Review of nanobody variants against a bacterial microcompartment protein

The target was a bacterial microcompartment domain-containing protein from Bacillota.

Target sequence: MLTTRLIRAPRPGTTAMLLRRMVPAARQAVEGRRFDAVGLVQTDLPSLFYFADVGQKAGDVVAVEISGNCPQHISTVAFFGDTAAVGAALAAVEAAGARSEKK

Starting nanobody, numbered sequentially rather than by an antibody scheme: QVQLVESGGGLVQPGGSLRLSCAASGFLVSSYIMTWVRQAPGKGPEWIAVILPSGEIYRTDSTKGRFTISRDNAKNTLYLQMTSLKPEDTALYYCAKIDVKRDRGAKMYRGPGTQVTVSS

Modelled complex:
């Protein structure tokens, strides 16, 4: 299923946990940018790539994949940015997920 | 045809107030994610505030609660109430509709914007 979470003003420890789970290029992109919120999206992998693109088109965010510690069919993307931009990104993802059942 | 037309900008002294309007046609503001974005010369766009179809609001921390997004569904109009304006608020302000389609992802439709200039 689709899970979303918004973290406003993340504590440094929360940010560190997320940074540890990114590839180096993604970490550089996040560290080169000011942000005051993190948006999290978790779902299956094909849907995750689509939602990552949706979120980035809806708000000025850096989108990065967050790695897990074990083999999973479930993946996570984090949006880093200012609260309004992250809010827009998550809202767009949720809207896209609500329409996903029509084929 | 989707159209967004902003108005209400202008020159204002520090400490002043303005209410920006965004008249929408071709869609219902109540049915889409709507946002106000500002862009100062030489800077990237900044999302100021977002209102969802549900009425839920997200606002940028940079304005310290001085700006409030709202909508009037009967008039199909989006508003940004700005108070305690500072020179740093000088920018082009535009409203945008975020349209989400399963097959095409998200697309942002914006208006031409209204200039806000805060100067003594």

All structures and effects on binding described here came from computational prediction, not from laboratory measurement.

The first mutant put methionine in place of Leu52 in the binder's CDR2, and it was predicted to bind far worse than the starting design. Leu52 had rested against Ala91 on a target helix. The mutant could not be placed reliably on the target, so its contacts were unknown, but branched leucine may have fitted that spot better than a longer, more flexible chain. The starting sequence remained the working design.

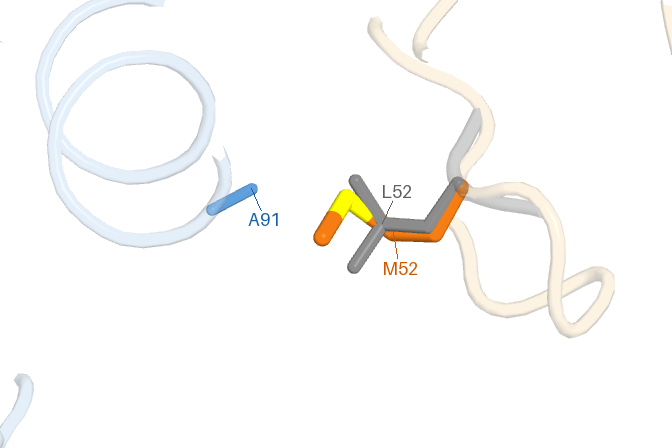
Methionine in place of Leu52, laid onto the earlier design's pose near target Ala91, with the old side chain gray, the new one orange and the target blue. Each close-up shows one of several predicted models, with close polar atoms joined by dashes; only those that persist from model to model count as bonds in the text.

Swapped in together, phenylalanine in place of Tyr58, leucine in place of Arg59 and arginine in place of Lys101 boosted predicted binding. In CDR2, Phe58 still lay against target Leu6 and Gly87 but no longer against Arg8, while Leu59 only grazed target Thr83. In CDR3, Arg101 brushed target Tyr50 and Arg99. Elsewhere, framework residues Trp47 and Thr60 gained hydrogen bonds to target Asp82 and the Ala84 backbone, respectively. No single swap could be credited, and all three entered the working design.

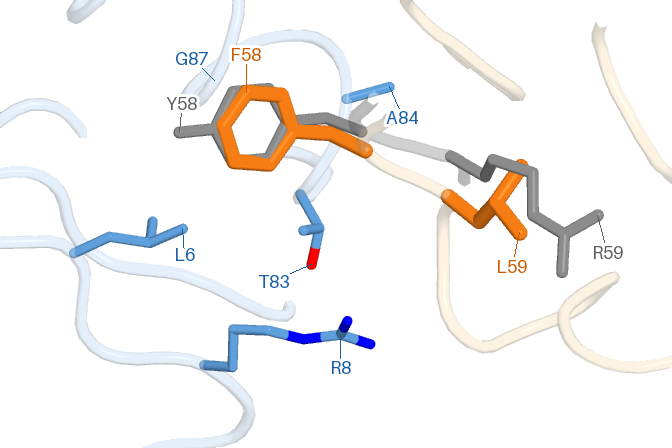
Phenylalanine in place of Tyr58 and leucine in place of Arg59, with target Leu6, Arg8, Thr83, Ala84 and Gly87.

Swapping in tyrosine in place of the binder's Val50 left it a far weaker binder in the prediction. This CDR2 valine had sat against the target helix around Ala84. No dependable pose emerged for the mutant, plausibly because an aromatic ring needed more room than that close approach allowed. Val50 stayed.

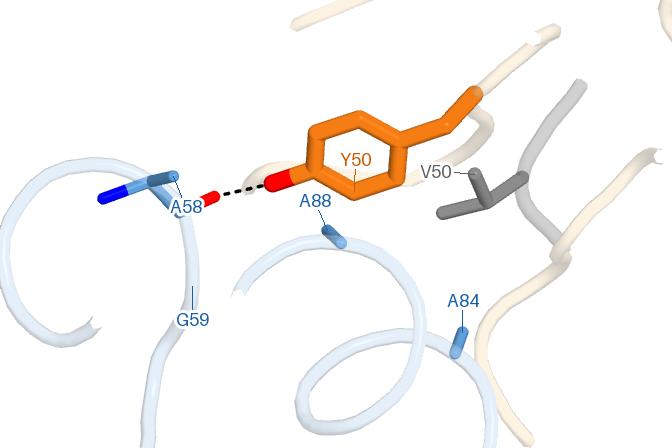
Tyrosine in place of binder Val50, with target Ala58, Gly59, Ala84 and Ala88.

Arginine in place of Ala106, in CDR3, rendered the nanobody less potent in modelled binding. The alanine had nestled against target Lys57 and Ala58, whereas arginine found no lasting partner, and binder Ile33 lost its hold on target Ala91 and Ala92. A long, positive side chain probably fitted poorly so near a lysine. The swap was dropped.

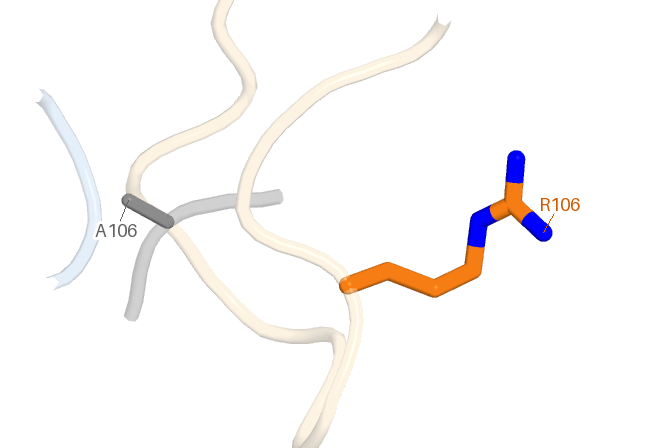
Arginine in place of Ala106, with the old binder laid onto the new pose.

The mutant carrying arginine in place of Met108 outperformed the working design in predicted binding. At this CDR3 position, methionine had only skimmed target Lys57. Arginine hydrogen-bonded to the Lys57 backbone and leaned on target Ala58. Its guanidinium group can donate hydrogen bonds to a backbone carbonyl, which methionine's side chain cannot, and this likely explained the gain. Arg108 was carried forward.

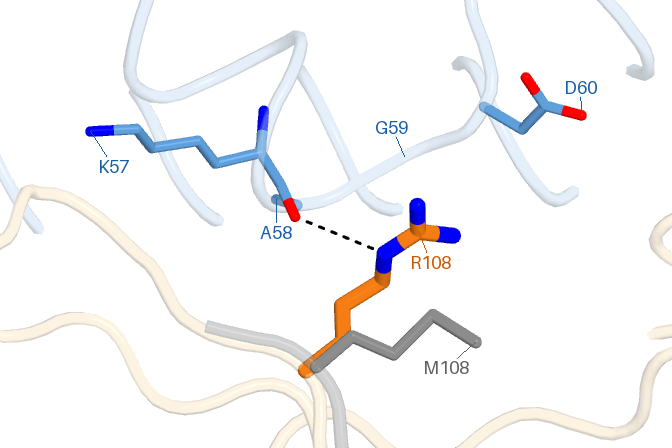
Arginine in place of Met108, with target Lys57, Ala58, Gly59 and Asp60.

With tryptophan in place of Arg101, the nanobody was predicted to bind about the same. Arginine had made only glancing contact with target Tyr50 and Arg99. Trp101 formed a hydrogen bond to Tyr50, but through its backbone, so the large ring seemed to add little. Arg101 was kept.

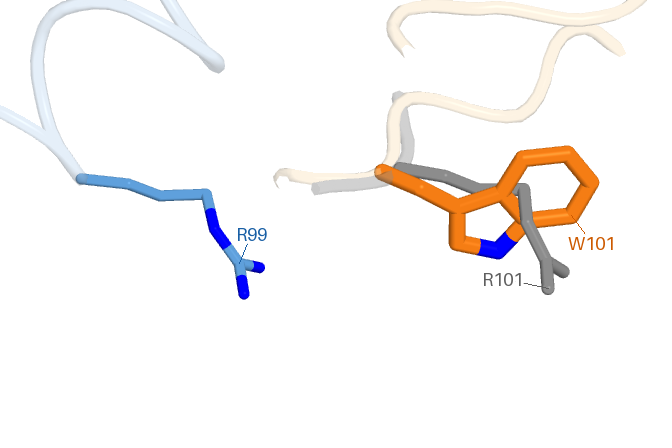
Tryptophan in place of Arg101, with target Arg99.

Introduced into the working design, aspartate in place of Arg101 improved computed binding. Asp101 only brushed target Arg99, while framework Glu46 gained a contact with target Arg34. Since neutral tryptophan had made no difference, removing the positive charge seemed insufficient. A negative charge near Arg99 may have supplied an attraction that needed no close packing. Asp101 joined the working design.

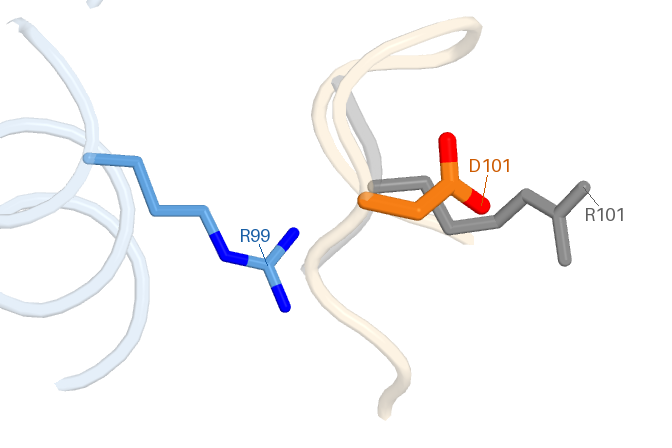
Aspartate in place of Arg101, with target Arg99.

Putting methionine back in place of Arg108 left the nanobody a weaker predicted binder. The hydrogen bond to the target's Lys57 backbone disappeared along with the packing against Lys57 and Ala58, and binder Glu46 parted from target Arg34. This reversal supported the view that arginine's own contacts mattered, and Arg108 stayed.

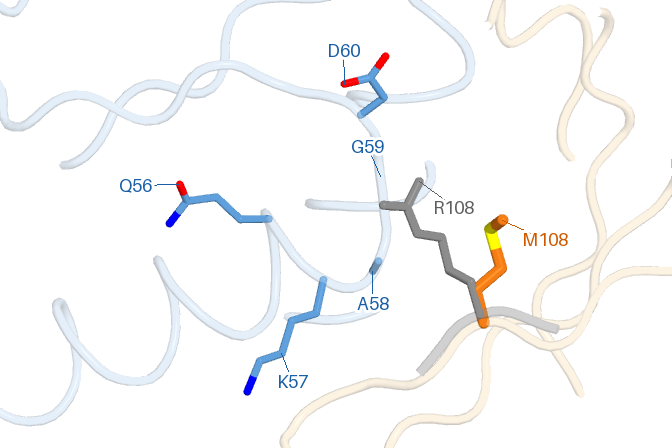
Methionine in place of Arg108, with target Gln56 through Asp60.

Tryptophan in place of Gly105, in CDR3, lowered the expected affinity. Glycine had lain at the fringe of target Tyr50 and Val54. Tryptophan reached target Lys57, but binder Arg104 lost its backbone hydrogen bond to that residue, and binder Val100 and Thr60 stopped packing against target Ala96 and Asp82, respectively. The loop may have depended on glycine's small size or flexibility, and Gly105 was retained.

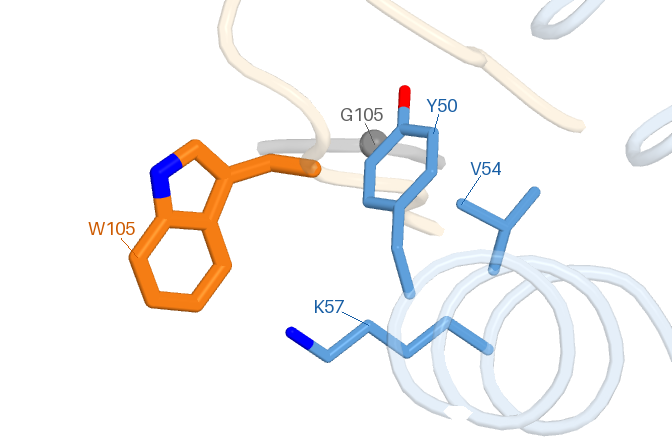
Tryptophan in place of Gly105, with target Tyr50, Val54 and Lys57.

The mutant with tyrosine back in place of Phe58 matched the working design in predicted binding. Both rings covered target Leu6 and Gly87, and tyrosine's renewed contact with Arg8 brought no evident benefit. The hydroxyl appeared dispensable, which also suggested that the earlier triple swap owed its gain to something other than its removal. Phe58 remained.

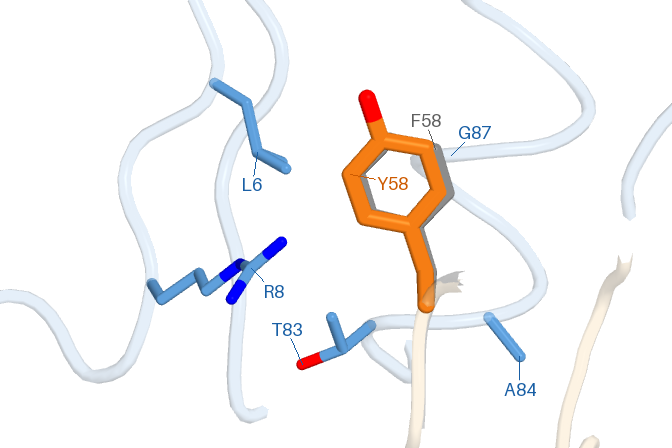
Tyrosine in place of Phe58, with target Leu6, Arg8, Thr83, Ala84 and Gly87.

As for tryptophan in place of Arg104, the prediction was for about equal binding. This CDR3 position hydrogen-bonded to target Lys57 through its backbone with either side chain, which probably explained the tolerance. A new contact between binder Lys64 and target Arg8 made no apparent difference, and the swap was not adopted.

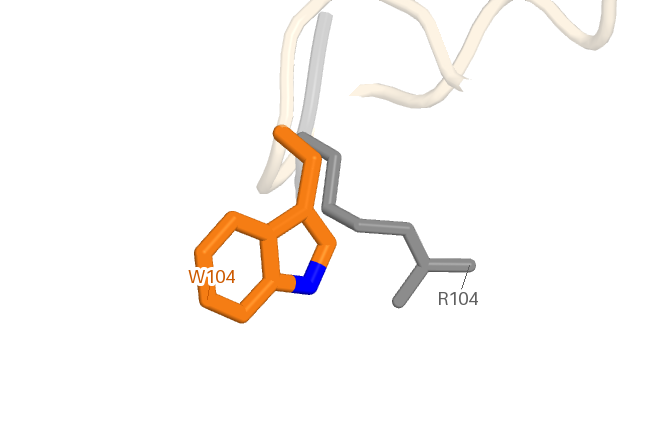
Tryptophan in place of Arg104, with no target residue near enough to be drawn.

Made together, leucine in place of Arg104, lysine in place of Ala106 and glutamate in place of Arg108 severely impaired predicted binding. Lys106 hydrogen-bonded to the target's Lys57 backbone, but Leu104 and Glu108 held no stable contact, and binder Val100 lost target Ala92 and Ala95 while picking up Ala58. Glutamate could not donate the hydrogen bond that arginine had, which likely contributed, although the loss could not be assigned to one swap. None was kept.

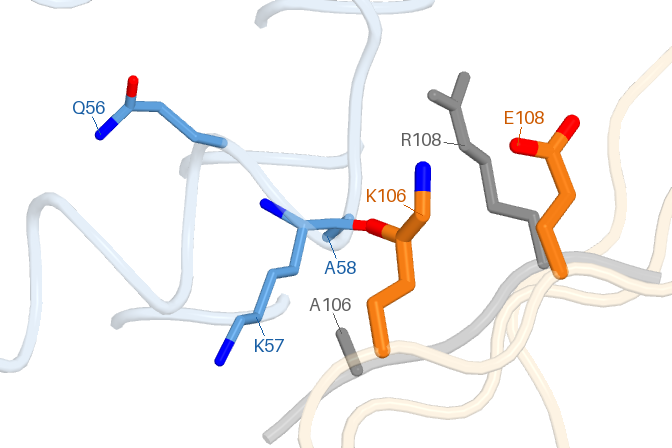
Lysine in place of Ala106 and glutamate in place of Arg108, with the old binder laid onto the new pose beside target Gln56, Lys57 and Ala58.

Swapping in serine in place of Phe58 left a weaker binder in the model. Serine hydrogen-bonded to target Arg8 but gave up the packing against Leu6 and Gly87. Given that tyrosine had been tolerated, the position seemed to need a ring's broad surface more than a polar partner for Arg8. The working design kept Phe58.

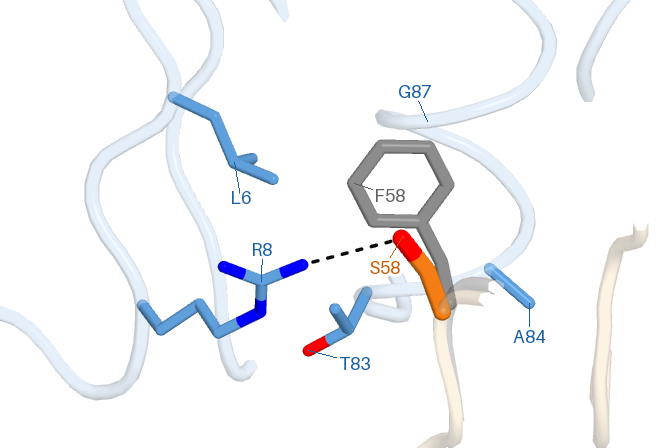
Serine in place of Phe58, with target Leu6, Arg8, Thr83, Ala84 and Gly87.

Phenylalanine in place of Arg108 rendered the nanobody less potent in computed binding. The ring merely grazed target Lys57, without arginine's hydrogen bond or its contact with Ala58. Binder Ile33 also lost target Ala88, and binder Trp47 traded its hydrogen bond to target Asp82 for one to the Ala58 backbone. As with methionine, hydrophobic bulk appeared a poor substitute, so Arg108 stayed.

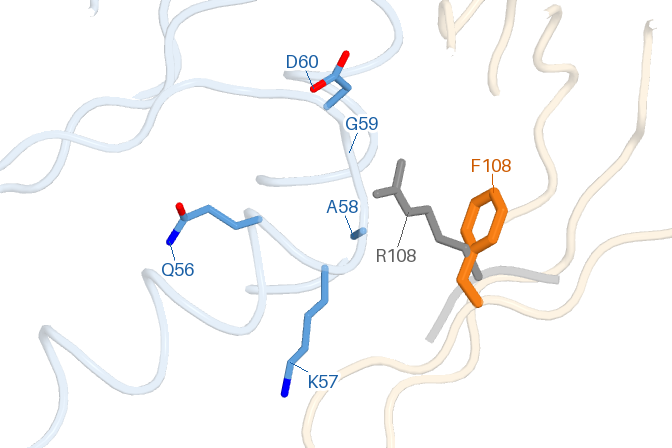
Phenylalanine in place of Arg108, with target Gln56 through Asp60.

The mutant carrying phenylalanine in place of Leu52, threonine in place of Val100 and histidine in place of Arg108 fell far short of the working design in predicted binding. Leu52 had contacted target Ala91, Val100 had covered Ala92, Ala95 and Ala96, and Arg108 had held Lys57 and Ala58. The mutant's placement was too uncertain to show what replaced these contacts. Added bulk at 52, polarity at 100 or shorter reach at 108 could each have hurt, and all three swaps were set aside.

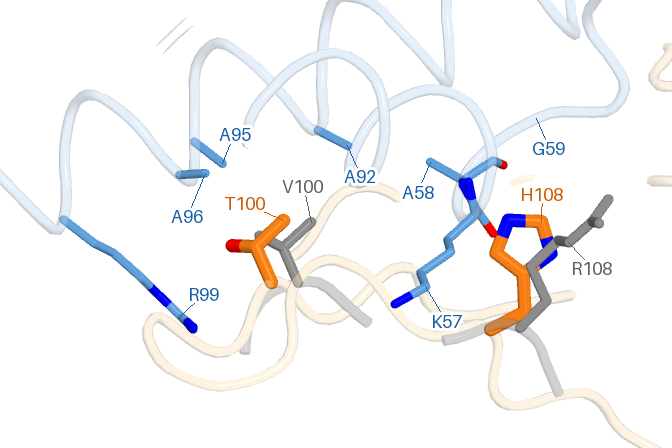
Threonine in place of Val100 and histidine in place of Arg108, with target residues including Lys57, Ala58, Ala92, Ala95 and Ala96.

With glutamate in place of Arg102, in CDR3, binding was expected to be about the same. Arginine had scarcely met target Arg99, whereas glutamate settled against it. The contacts did not explain why this apparently favorable charge pairing brought no gain. Arg102 was retained.

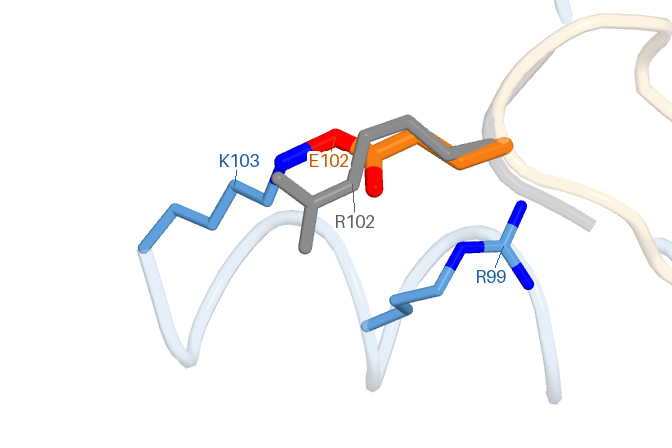
Glutamate in place of Arg102, with target Arg99 and Lys103.

The best design overall differed from the start by Phe58, Leu59, Asp101 and Arg108. It was predicted to bind far better than the starting nanobody, and its interface was modelled with confidence.

Final sequence: QVQLVESGGGLVQPGGSLRLSCAASGFLVSSYIMTWVRQAPGKGPEWIAVILPSGEIFLTDSTKGRFTISRDNAKNTLYLQMTSLKPEDTALYYCAKIDVDRDRGAKRYRGPGTQVTVSS

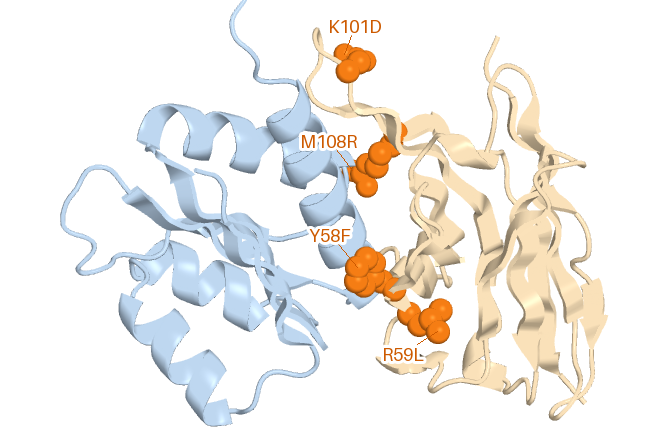
The whole final complex, with the target pale blue, the binder pale orange and the side chains that differ from the start as orange spheres.

Taken together, the predictions favored closely fitted hydrophobic side chains against the target's alanine-rich helices. Binder Ile33, Trp47, Val50, Leu52 and Val100 covered the stretch from target Ala84 to Ala96, while binder Ile98 and Ala106 met target Ala58. Binder position 58 was best served by an aromatic ring, either phenylalanine or tyrosine, over target Leu6 and Gly87. The hydrogen bonds involved backbone atoms, including those from binder Thr60 to target Thr83 and Ala84 and from binder Arg108 to target Lys57. Among the residues tried, the predictions preferred arginine at binder position 108 and aspartate at 101, near target Arg99, while 102 and 104 each tolerated a very different side chain.

The predictions disfavored bulky replacements for binder Val50, Gly105 and Ala106, methionine at 52, serine at 58 and hydrophobic substitutes for Arg108. They favored keeping the binder compact where it approached the helices most closely, with a long hydrogen-bond donor reaching the target's Lys57 backbone.